The target is a bacterial DUF4248 domain-containing protein, possibly just one domain of it.

Target sequence: MEMRTYTKSELARLYFPMLDADLAMRKLRRWIKQNPALDEALSLCHVSKNADFYSRKQVSLIVEYFDEP

Starting nanobody, numbered sequentially along the chain: QVQLQESGGGLVQPGGSLRLSCAASGDIRRINDVGWYRQAPGHQRELVAVKLDDGTIKYTESVKGRFTISRDNARKMVYLQMNSLKPEDTAVYYCNAEIVLPSSRTLQGYDYWGQGTQVTVSS

Backbone model:
Amino acid sequence: MEMRTYTKSELARLYFPMLDADLAMRKLRRWIKQNPALDEALSLCHVSKNADFYSRKQVSLIVEYFDEP
Amino acid sequence: QVQLQESGGGLVQPGGSLRLSCAASGDIRRINDVGWYRQAPGHQRELVAVKLDDGTIKYTESVKGRFTISRDNARKMVYLQMNSLKPEDTAVYYCNAEIVLPSSRTLQGYDYWGQGTQVTVSS
């Protein structure tokens, strides 16, 4: 995959292609919450928690923990 | 070795009912999300029902009110109760689960799939 900014729905659908966007995002959020170090690292990336996207840095962190989809 | 095995498929008349079962076996730490998917000839595999670990349940629109997903955590079973069956429900039905292995250091698991069970609703 390309390391760039993704919307939260885009990235979640890459990890969980058999789920619709809402379910996929809910599942990815659960995976992140179950990894407190990742969750904290994402919060430190200067992106609002309410943003509709993950920045390139956030995507790199997610891929570090969960591998490429 | 973790395995999912479906059972309960078969031939049924329109309006009939079937209960599909999915048994998870092997060395399992826990089962997170569970679901049922189906594939008819010439079609892509599609979501029928999912039950997420947080309790969220979703059905594809065409089965709402007719199908019910459930699970028994103690027995490591997943079920699909299918009522008011229609010819359009004819497909191979697959059990899916996210399973955490005992060796895992995290709480997220890997996706496992059963081999499928044929459901045929006569026209």
């Amino acid at each position: 995959m390309e390391m760039r900014t993704y919307t939260k729905s885009e990235l979640a659908r890459l990890y969980f292609p058999m789920l619709d966007a809402d379910l996929a995002m809910r599942k990815l959020r659960r995976w992140i919450k179950q990894n407190p170090a990742l969750d904290e690292a994402l919060s430190l990336c200067h992106v609002s928690k309410n943003a509709d996207f993950y920045s390139r840095k956030q995507v790199s962190l997610i891929v570090e923990y969960f591998d490429e989809p | 070795q973790v395995q999912l095995q479906e059972s309960g498929g078969g031939l049924v008349q329109p309006g009939g009912s079937l209960r599909l079962s999915c048994a998870a076996s092997g060395d399992i730490r826990r089962i997170n999300d569970v679901g049922w998917y189906r594939q008819a000839p010439g079609h892509q595999r599609e979501l029928v029902a999912v039950k997420l670990d947080d309790g969220t349940i979703k059905y594809t629109e065409s089965v709402k009110g007719r199908f019910t997903i459930s699970r028994d955590n103690a027995r490591k079973m997943v079920y699909l109760q299918m009522n008011s069956l229609k010819p359009e429900d004819t497909a191979v039905y697959y059990c899916n689960a996210e399973i955490v292995l005992p060796s895992s250091r995290t709480l997220q698991g890997y996706d496992y799939w059963g081999q499928g069970t044929q459901v045929t609703v006569s026209s």

All structures and binding effects here are computed, so however reasonable they look, none has been measured.

The first mutant, D54Y in CDR2, is predicted to be severely damaging. The binder's D54 forms a salt bridge with target R26, whereas the tyrosine version has no reliable modelled pose. Losing the negative charge, adding a bulky ring, or both could be responsible.

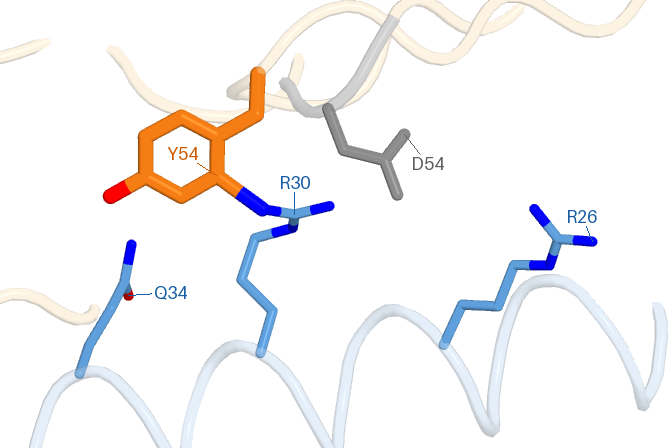
D54Y near target R26, R30 and Q34, with the old side chain in gray, the new one in orange and target residues in blue. Each close-up shows one of several predicted models, with close polar atoms joined by dashes; the discussion ignores those that don't recur across predictions.

L52Q, also in CDR2, is predicted to impair binding. Leucine lies against target L23 and R26, while glutamine instead hydrogen bonds to the L23 backbone. Binder V50 picks up contact with L23, but the exchange apparently does not repay the lost nonpolar packing.

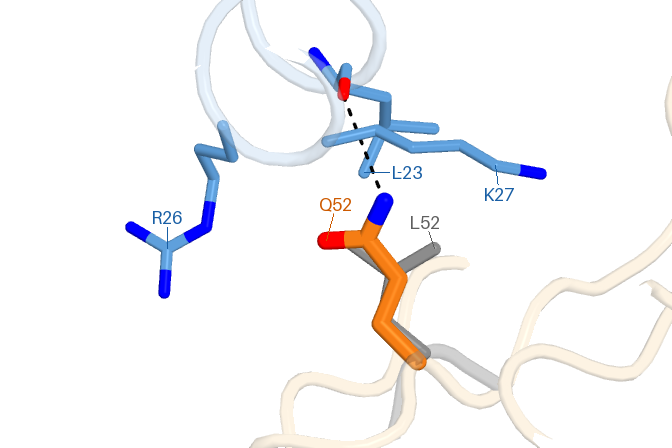
L52Q with target L23, R26 and K27.

With L52E, predicted affinity decreases sharply. The leucine's packing gives way to a complex that cannot be placed with confidence. An acid might seem a natural partner for target R26, but this position probably needs to cover L23 and the hydrocarbon part of the arginine.

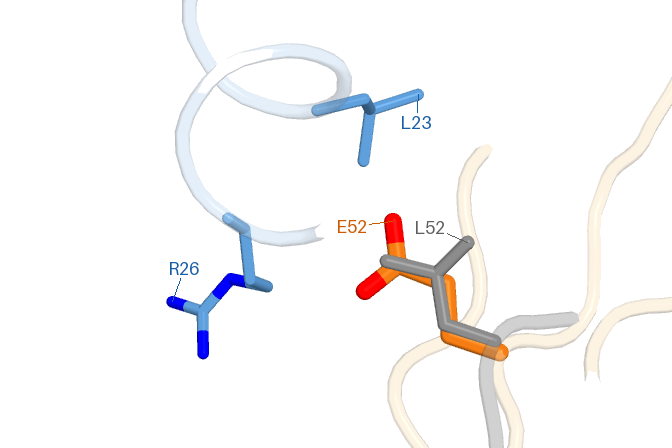
L52E overlaid on the earlier design's pose, with target L23 and R26.

In CDR3, E98I is predicted to be highly damaging. The glutamate forms salt bridges with target K27 and R30, and both packs against and hydrogen bonds to W31. Isoleucine can supply none of the polar interactions, which may be why no dependable pose emerges.

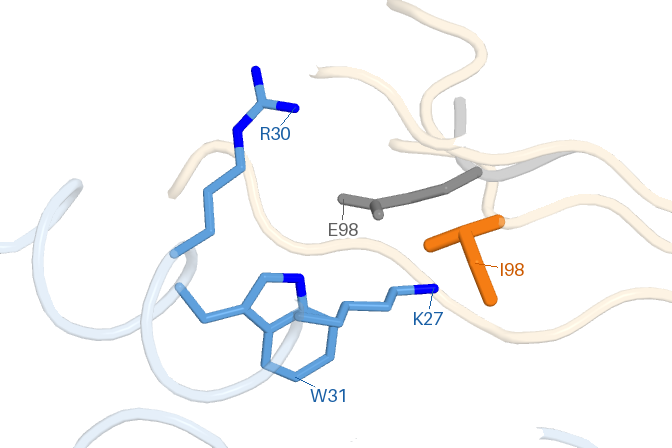
E98I with target K27, R30 and W31.

Predicted affinity decreases with T56S in CDR2. Threonine rests against target R26, but serine, a methyl group smaller, only grazes it. The binder's D54 also loses its salt bridge to R26, although V50 gains contact with target L23. The threonine may help hold the arginine where the aspartate can reach it.

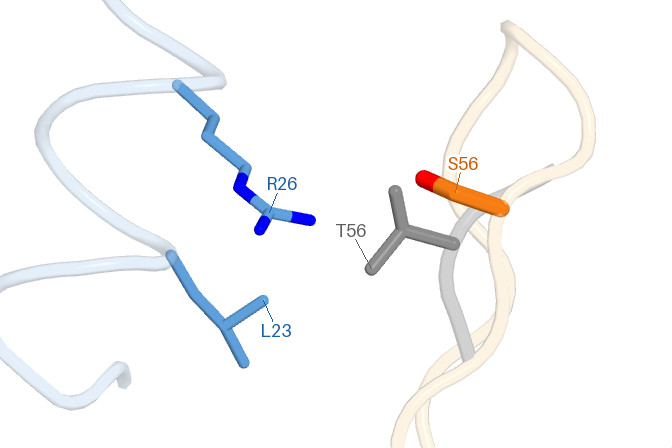
T56S with target L23 and R26.

Combining N32Q in CDR1 with E98D is predicted to impair binding. N32 hardly reaches target R30, whereas glutamine packs against it and hydrogen bonds to Q34. D98 keeps the salt bridges and the hydrogen bond to target W31, but packs against K27 in place of W31. The shorter acid may fit less well, though neither mutation can be blamed individually.

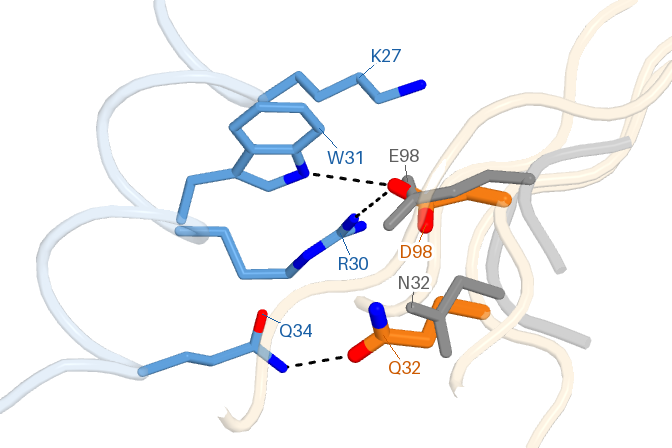
N32Q and E98D with target K27, R30, W31 and Q34.

E98Q is predicted to impair binding severely. Glutamine has nearly the shape of glutamate and can still hydrogen bond, yet the mutant has no convincing pose. This points to the charge, paired with target K27 and R30, as the essential feature at binder position 98.

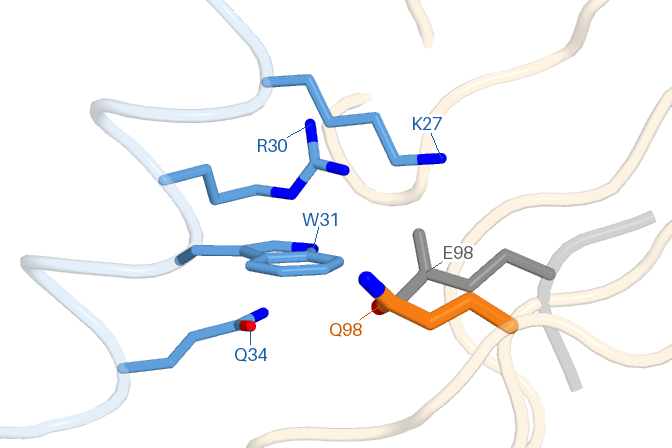
E98Q with target K27, R30, W31 and Q34.

R30I, in the binder's CDR1, is predicted to be advantageous. The arginine only brushes target Q34, and isoleucine makes no persistent contact, so the site itself explains little. Elsewhere, binder L47 now packs against target L19, and V50 against L23. Removing a positive charge near a basic surface may help. This mutant becomes the working design.

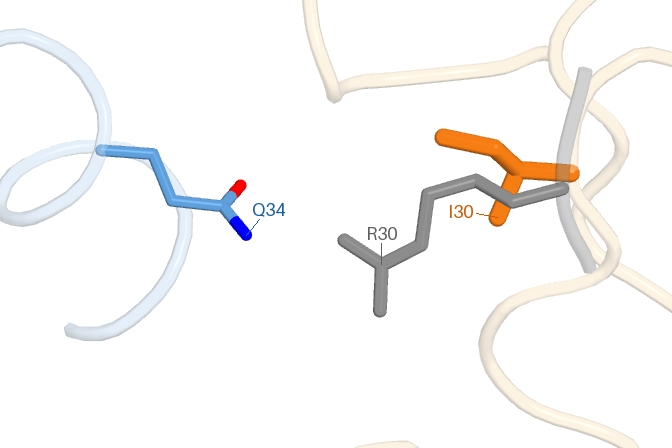
Binder mutation R30I with target Q34.

Adding T56S and the CDR3 mutation G109D together causes a large decrease in predicted affinity. Beforehand, T56 lies against target R26 and G109 just skims W31; afterwards, the binding mode is uncertain. T56S was already unfavorable in the starting design, and an aspartate could crowd W31, but G109D is not tested alone.

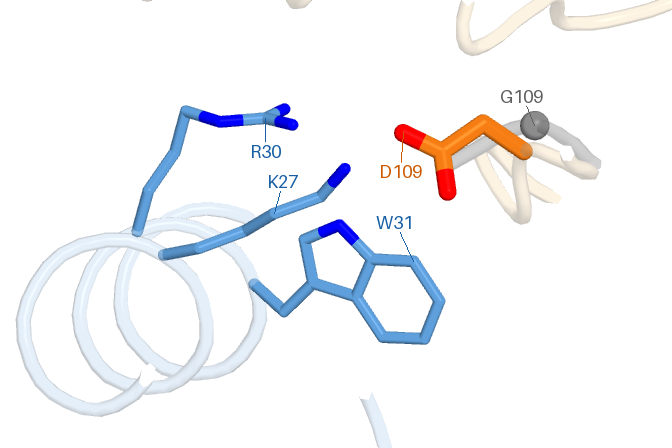
G109D overlaid on the earlier design's pose, with target K27, R30 and W31.

L52Q, now on the R30I background, is predicted to be strongly damaging. In place of leucine's packing against target L23 and R26, there is this time no trustworthy pose. The result again suggests that a polar side chain suits this patch poorly.

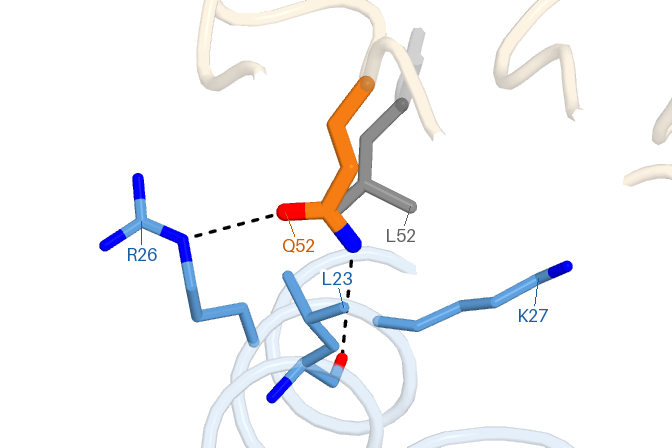
L52Q with target L23, R26 and K27.

N32Y is predicted to improve binding. In the working design, asparagine already packs against target R30; tyrosine keeps that contact and adds a hydrogen bond to Q34. Its ring plausibly offers the arginine a broader surface while giving the hydroxyl more reach. Binder E98 shifts from packing against target W31 to hydrogen bonding with it, and Q108 loses a hydrogen bond to Q34. Y32 joins I30 in the working design.

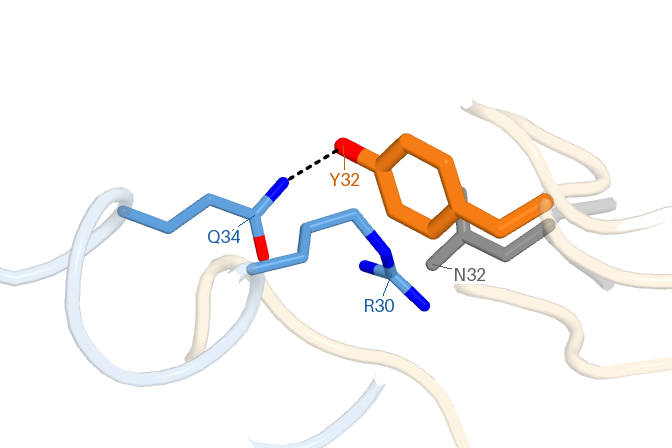
N32Y with target R30 and Q34.

Predicted affinity decreases steeply with D53L in CDR2. The aspartate makes only marginal contact with target R30, yet the leucine mutant cannot be positioned reliably. Contacts alone do not explain this. The acid may contribute longer-range attraction or support the loop's shape.

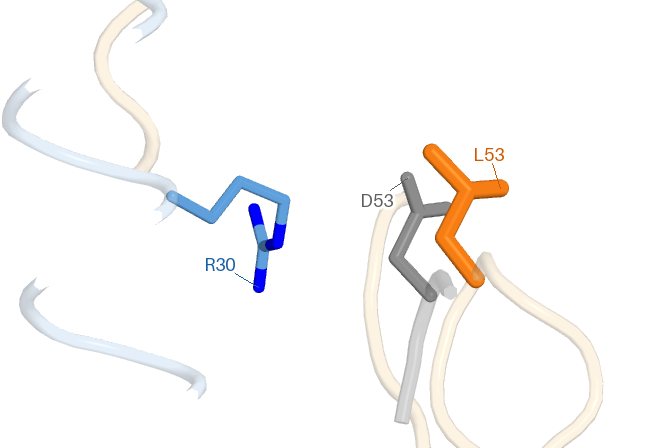
D53L with target R30.

Shortening a CDR3 side chain with Q108N is predicted to be damaging. Both amides pack against target W31 and F66, but only glutamine hydrogen bonds to N35, presumably because it reaches farther. Binder Y32 gains packing against target Q34, while Y37 loses its hydrogen bond to the M18 backbone and V50 loses contact with L19.

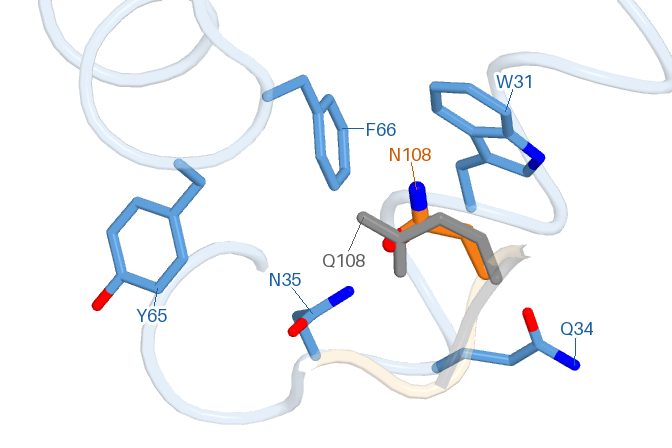
Q108N with target W31, Q34, N35, Y65 and F66.

The CDR3 pair V100R and L107G is predicted to be advantageous. Neither valine nor arginine at 100 makes lasting contact with the target. At 107, leucine's packing against target Q34 is replaced by a hydrogen bond from the glycine backbone to N35, and binder Y32 now packs against Q34. Meanwhile, binder Y37 loses its hydrogen bond to the M18 backbone, and V50 leaves L19 and L23. Glycine may let the loop settle closer, but the two mutations' contributions cannot be separated. Both are carried forward.

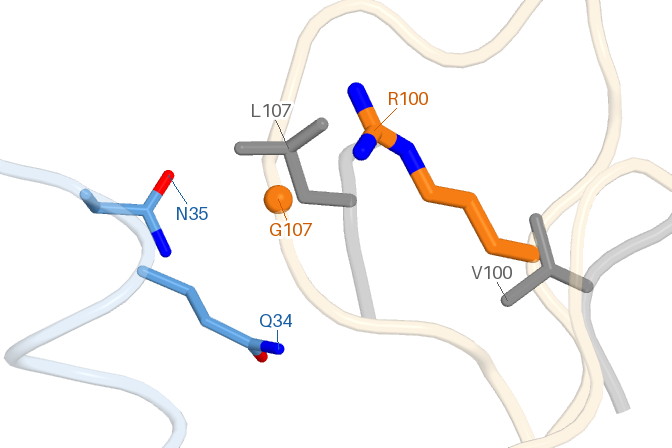
V100R and L107G with target Q34 and N35.

Q108H is predicted to be tolerated, leaving binding about the same. Like glutamine, histidine packs against target W31 and F66 and hydrogen bonds to N35. Its ring seems to offer the reach that asparagine lacked. The working design keeps Q108.

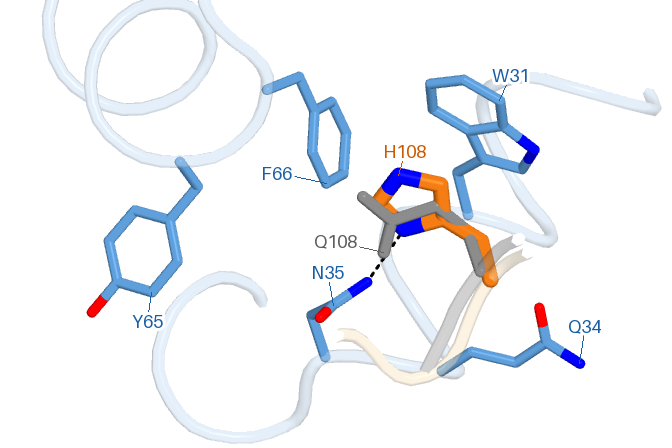
Q108H with target W31, Q34, N35, Y65 and F66.

The reversion Y32N is predicted to impair binding greatly. Tyrosine packs against target R30 and Q34 and hydrogen bonds to Q34, while asparagine scarcely meets R30. The backbone hydrogen bond from binder G107 to target N35 also disappears, suggesting that the tyrosine helps seat CDR3.

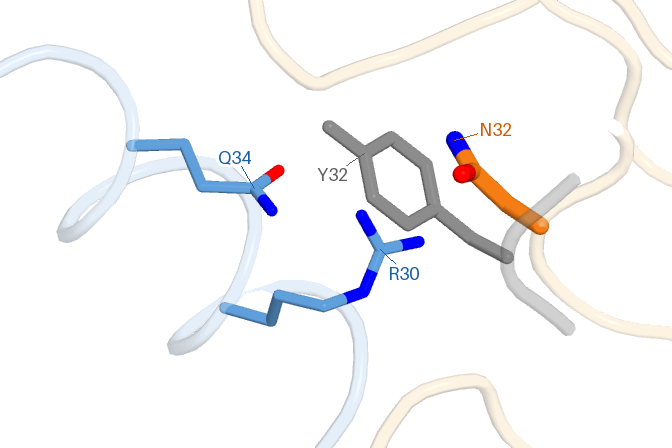
Y32N with target R30 and Q34.

When Y32N is combined with Q108H, predicted affinity again decreases markedly. H108 preserves glutamine's contacts with target W31, F66 and N35, and N32 packs against R30, but the tyrosine's interactions with Q34 are gone. Given how each mutation behaves alone, Y32N is the likely cause.

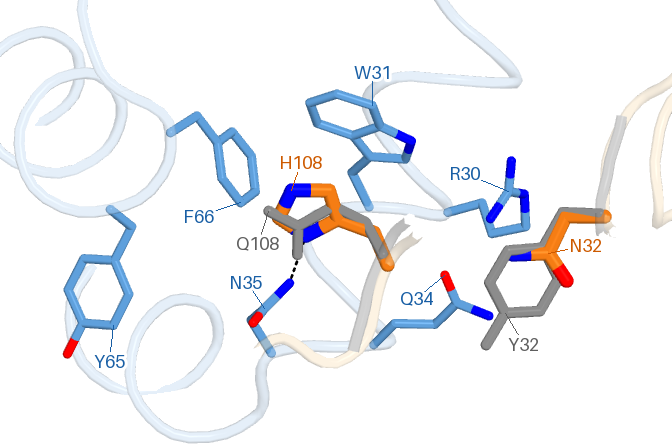
Y32N and Q108H with target R30, W31, Q34, N35, Y65 and F66.

The best design overall carries R30I, N32Y, V100R and L107G. It has a confidently modelled interface and is predicted to bind far better than the starting nanobody.

Final sequence: QVQLQESGGGLVQPGGSLRLSCAASGDIRIIYDVGWYRQAPGHQRELVAVKLDDGTIKYTESVKGRFTISRDNARKMVYLQMNSLKPEDTAVYYCNAEIRLPSSRTGQGYDYWGQGTQVTVSS

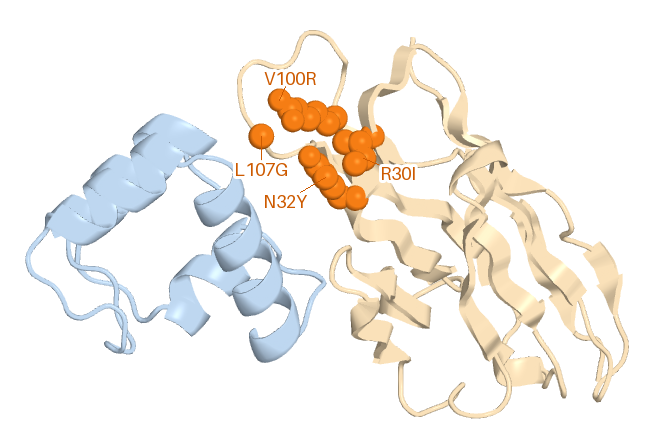
The final complex, with the target in pale blue, the binder in pale orange and side chains that differ from the start as orange spheres.

For this target, the predictions favor acidic side chains facing the basic helical surface. Binder E98 pairs with target K27 and R30, and binder D54 with target R26. D53 also appears important, and lies against target R30 in the final model. Charge needs the right placement, however: binder position 52 favors leucine against target L23 and R26 over either glutamine or glutamate.

Around target R30, Q34 and N35, the predictions favor tyrosine at binder position 32. Position 108 needs a side chain that can pack against target W31 and F66 while hydrogen bonding to N35, as glutamine and histidine do. Glycine at 107 allows a backbone bond to N35, though it is only tested together with R100. At binder position 30, isoleucine is preferred to arginine despite making no steady contact.

Other modelled contacts are never tested by mutation: binder D33 pairs with target K27 and R30, binder K58 pairs with target D20, and framework residues Y37, R45 and W113 pack against target M18. The changes the predictions argue against are removing the acids at binder positions 53, 54 and 98, making 52 polar, and shortening the side chains at 32, 56 or 108.